# Substitutions in a minibinder against a Bacillota DUF3846 domain-containing protein

Target sequence: MNVLVVEPGFLPYEKEINGLAEMQKTVGGLIQAIYPFQEEVALVCNENGIFEGLEFNRSIPERSYGGVFGTFFVCGLGEENFISLTPEQVKTYKERFKKAEVLIAMNGDKPFTIKVDADPKYPSERPRQPRKPPIR

Starting minibinder, 65 residues: SDEGLSKFAQLQRAARKLKKILTKALGEGASEADMAEIRAGLTPIEQEVFDVLYPKMKEQHDAAQ

The site comprises target strand residues A100–V102, I104, A105 and F112–V116, together with loop residues P8, G9, E55, D117 and D119. Initially, binder helix 1 lies against target V102, V116 and nearby loops, while helix 3 meets target I104, F112 and I114. All structures and changes in binding described here are computed, not measured. Each variant is compared with the parent sequence, meaning the best design up to that point.

## Helix 1 around target E55 and V102

Q12→A is predicted to be harmless. Binder Q12 hydrogen-bonds to target E55 and rests on V102, whereas alanine scarcely reaches either, suggesting that these contacts contribute little. The parent sequence stays the same.

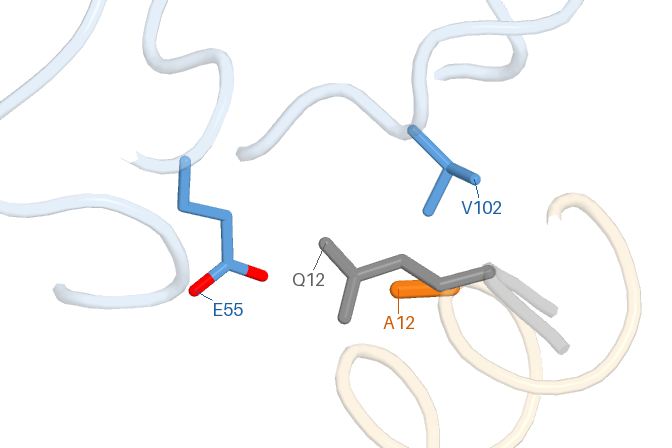
Q12→A beside target E55 and V102, with the old side chain gray, the new one orange and target residues blue. Here and below, any dashes link polar atoms that lie close in one sampled model; a bond that most other predictions lack is treated as absent in the text.

F8→S is predicted to be harmful. Binder F8 nestles among target P8, G9, E55, A100, E101, V102 and V116. The serine variant cannot be placed reliably, plausibly because a small polar group cannot replace the ring's broad nonpolar surface. F8 is retained.

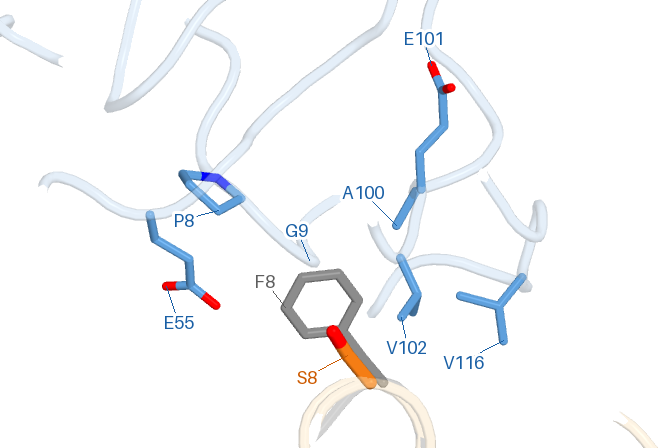
F8→S, laid onto the parent's pose, with target P8, G9, E55, A100–V102 and V116.

The prediction for F8→V is also harmful, and it is not kept. Again, no dependable binding arrangement emerges. Valine is nonpolar but short and branched, so hydrophobicity alone seems insufficient to replace phenylalanine's contacts.

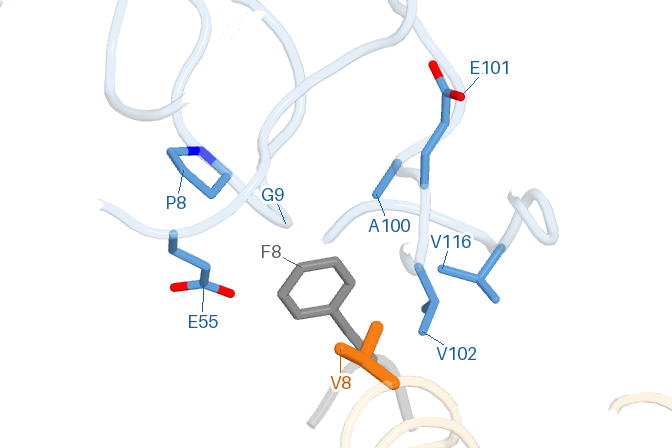
F8→V among target P8, G9, E55, A100–V102 and V116.

F8→H is predicted to be harmless. Histidine keeps contact with target P8, G9 and E55 and hydrogen-bonds to E55 and the E101 backbone. The binder shifts, exchanging several contacts elsewhere. A flat ring may be what this position needs, with polar bonds offsetting lost packing. With no net gain, F8 stays.

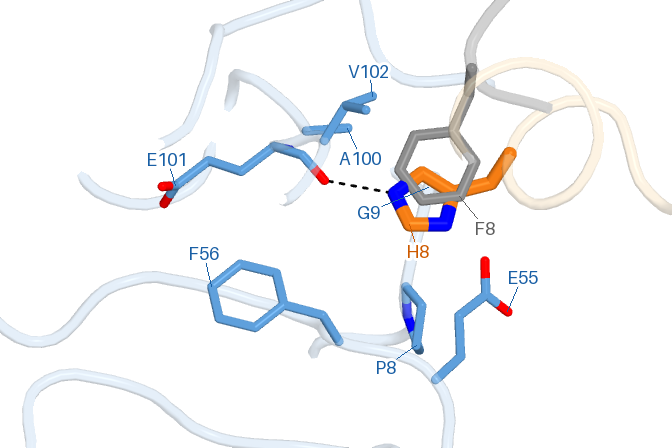
F8→H among target P8, G9, E55, F56 and A100–V102.

Q12→L/V49→M leaves predicted binding about unchanged and is not adopted. Leucine gives up the hydrogen bond to target E55, and methionine on helix 3, like valine before it, only grazes target I114. In the shifted pose, binder R16 forms a salt bridge with E55, perhaps compensating.

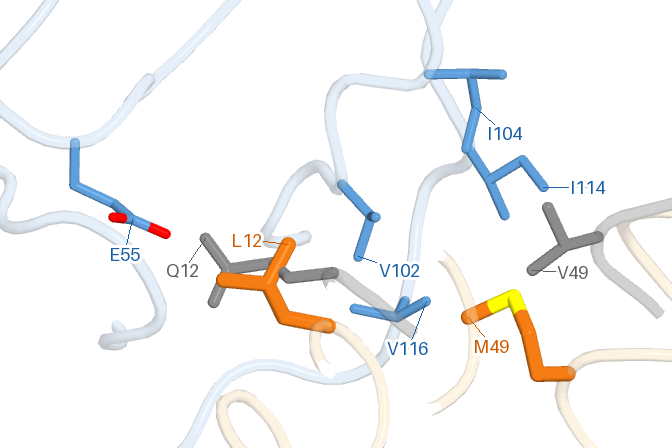
Q12→L/V49→M with target E55, V102, I104, I114 and V116.

L11→Y/Q12→K is predicted to be helpful and becomes the parent sequence. Tyrosine keeps leucine's contacts with target V102 and V116 and extends to I114. Lysine still lies on V102 and replaces the neutral hydrogen bond to E55 with a salt bridge. Broader packing and charge pairing may both contribute, but their shares cannot be separated.

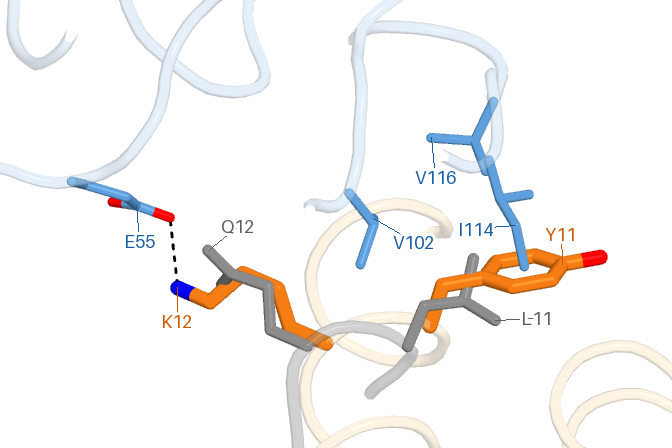
L11→Y/Q12→K with target E55, V102, I114 and V116.

For K7→N/F8→M, the predicted effect is harmful, so the parent sequence stands. Binder K7 only brushes target D117, whereas F8 is extensively engaged, and the variant has no reliable pose. Losing the ring is the likelier cause, although neither substitution is tested alone.

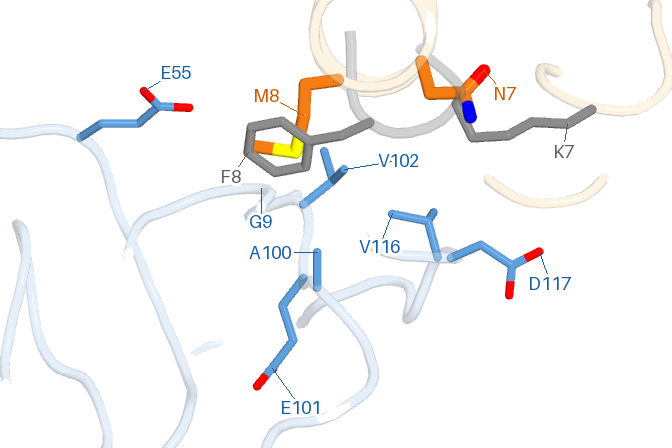
K7→N/F8→M with target G9, E55, A100–V102, V116 and D117.

F8→N/K56→H is likewise predicted to be harmful and is set aside. Of the ring's partners, asparagine retains only target V102. On helix 3, residue 56 leaves target F112 for A105 and N107. Either loss of packing could account for the result.

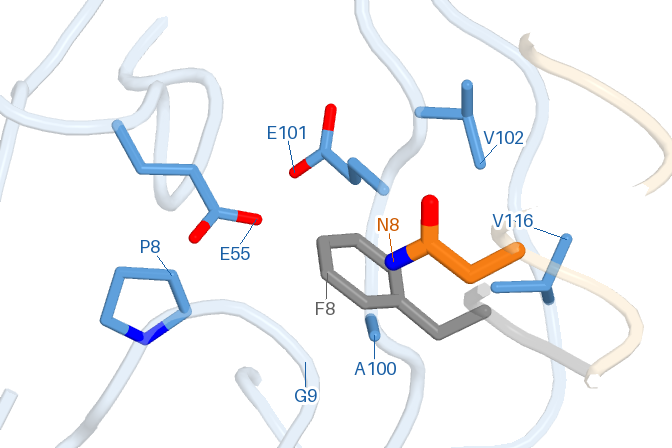
F8→N among target P8, G9, E55, A100–V102 and V116.

K12→R is predicted to be harmless. Arginine preserves the salt bridge to target E55 while giving up contact with V102, so the two positive side chains appear interchangeable here. K12 remains in the parent sequence.

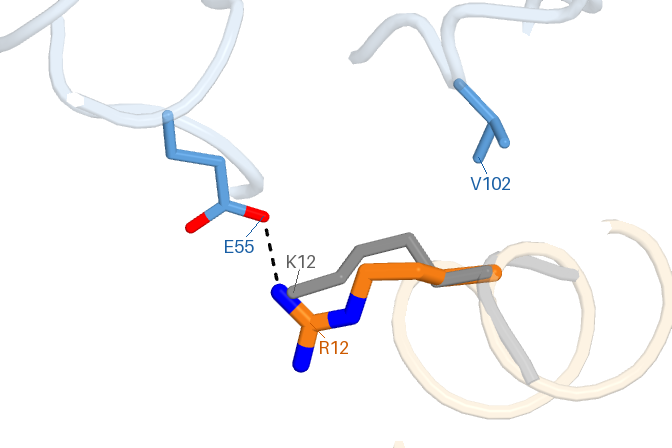
K12→R beside target E55 and V102.

## Both helices along target I104 and F112–D117

K19→Y is predicted to be strongly helpful and is carried forward. On helix 1, lysine's hydrogen bond to the target I104 backbone gives way to tyrosine packing against that residue. The binder shifts: its F8 backbone, in place of S6, hydrogen-bonds to target D119, and its Y11 leaves target I114 and gains D117. Binder E48 also approaches the like-charged D117. Covering nonpolar I104 plausibly drives the gain, though the repositioning may contribute.

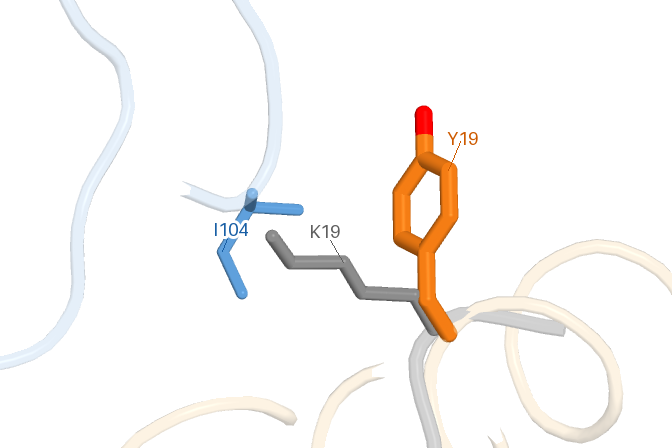
K19→Y beside target I104, with the old binder laid onto the new pose.

Y11→N/V52→Y is predicted to be very harmful, and neither substitution is kept. In the parent sequence, Y11 meets target V116 and D117, and V52 on helix 3 meets target I114. The variant yields no trustworthy pose. Lost surface at position 11, crowding at 52, or both could be responsible.

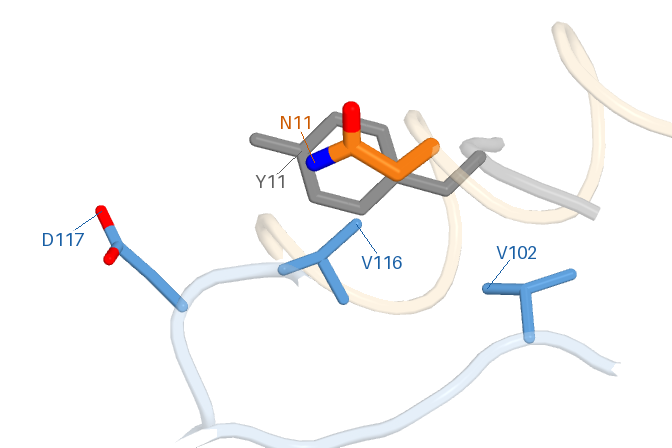
Y11→N near target V102, V116 and D117.

A strongly harmful effect is predicted for K56→V. Valine still touches target F112 but loses lysine's hydrogen bond to the T113 backbone. Reach and a polar tip therefore seem valuable at this helix 3 position, and K56 stays.

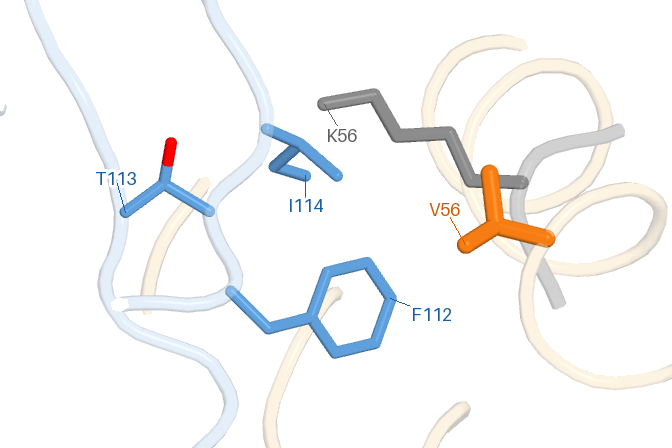
K56→V beside target F112, T113 and I114.

Y11→R is predicted to be harmful, so tyrosine is retained. Arginine maintains contact with target V116 and hydrogen-bonds to the D117 backbone. Binder E48 no longer sits near D117, but binder Q60 loses target F112. The apparently better electrostatics may not make up for the lost ring and packing.

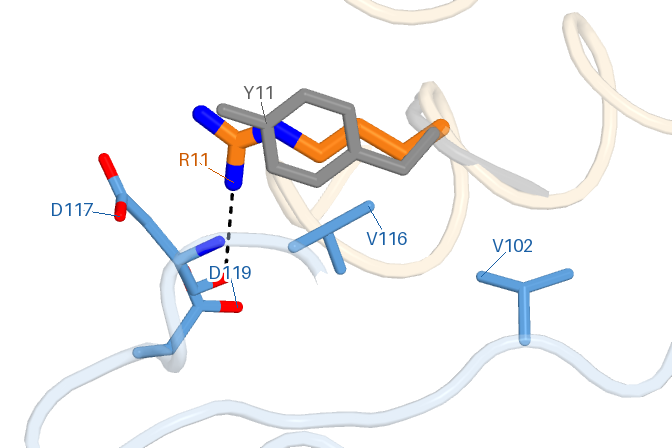
Y11→R near target V102, V116, D117 and D119.

V52→L is predicted to be helpful and joins the parent sequence. Both side chains rest against target I114, so the contacts alone do not explain the gain. The longer leucine may fit that nonpolar surface more closely.

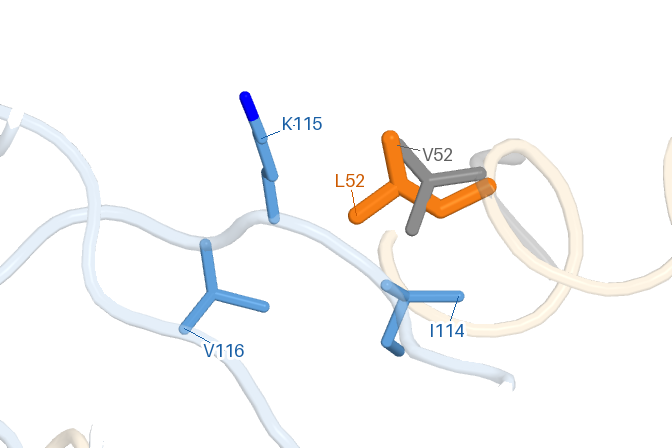
V52→L beside target I114, K115 and V116.

For Y11→M/L52→I, the prediction is very harmful, and the parent sequence is unchanged. Residue 11 still meets target V116 and residue 52 still meets I114, leaving no evident cause among the contacts. Losing the aromatic ring or restoring valine-like branching near the backbone could each worsen the fit.

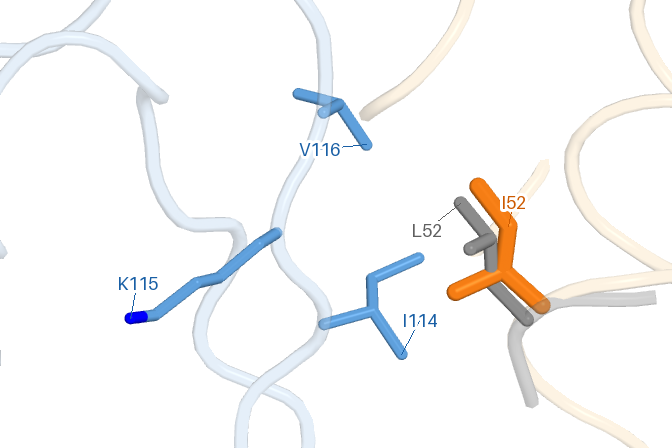
L52→I beside target I114, K115 and V116.

K12→Y/L53→G is predicted to be strongly harmful and is dropped. Tyrosine forfeits the salt bridge to target E55 and hardly reaches V102. Glycine removes leucine's packing against target I104, F112 and I114 and may destabilize helix 3. The binder shifts, with its Y19 and M57 losing target I104 and F112, respectively. The earlier tolerance at position 12 points toward glycine as the main cause, without isolating it.

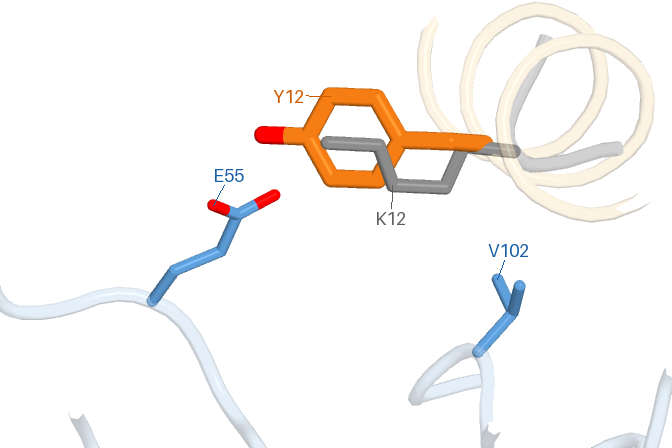
K12→Y beside target E55 and V102.

## The interface as a whole

The best design carries L11→Y/Q12→K/K19→Y/V52→L. It has a confidently modelled interface and is predicted to bind far better than the starting minibinder.

Final sequence: SDEGLSKFAQYKRAARKLYKILTKALGEGASEADMAEIRAGLTPIEQEVFDLLYPKMKEQHDAAQ

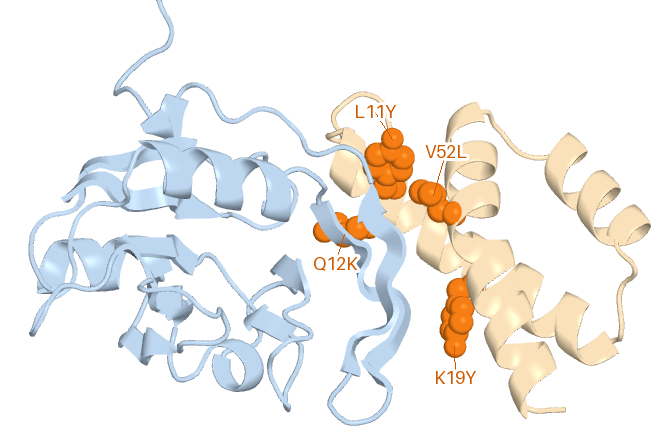
The final complex, with the target pale blue, the binder pale orange and side chains that differ from the start as orange spheres.

The predictions favor a binder that covers the target's nonpolar strand surface with rings from helix 1 and long side chains from helix 3. Binder position 8 suits a flat ring, phenylalanine or histidine, beside target G9 and E101. Tyrosine is favored at position 11, over target V116, and at 19, over target I104. Lysine or arginine at position 12 pairs with target E55, although the benefit of that charge alone is not established.

On helix 3, the predictions favor leucine at 52 against target I114, leucine at 53 across I104, F112 and I114, and lysine at 56, which joins binder M57 and Q60 around target F112. They disfavor small side chains at 8, arginine at 11 and valine at 56. On the weaker evidence of paired substitutions, methionine or asparagine at 8 or 11, tyrosine or isoleucine at 52, and glycine at 53 are also best avoided.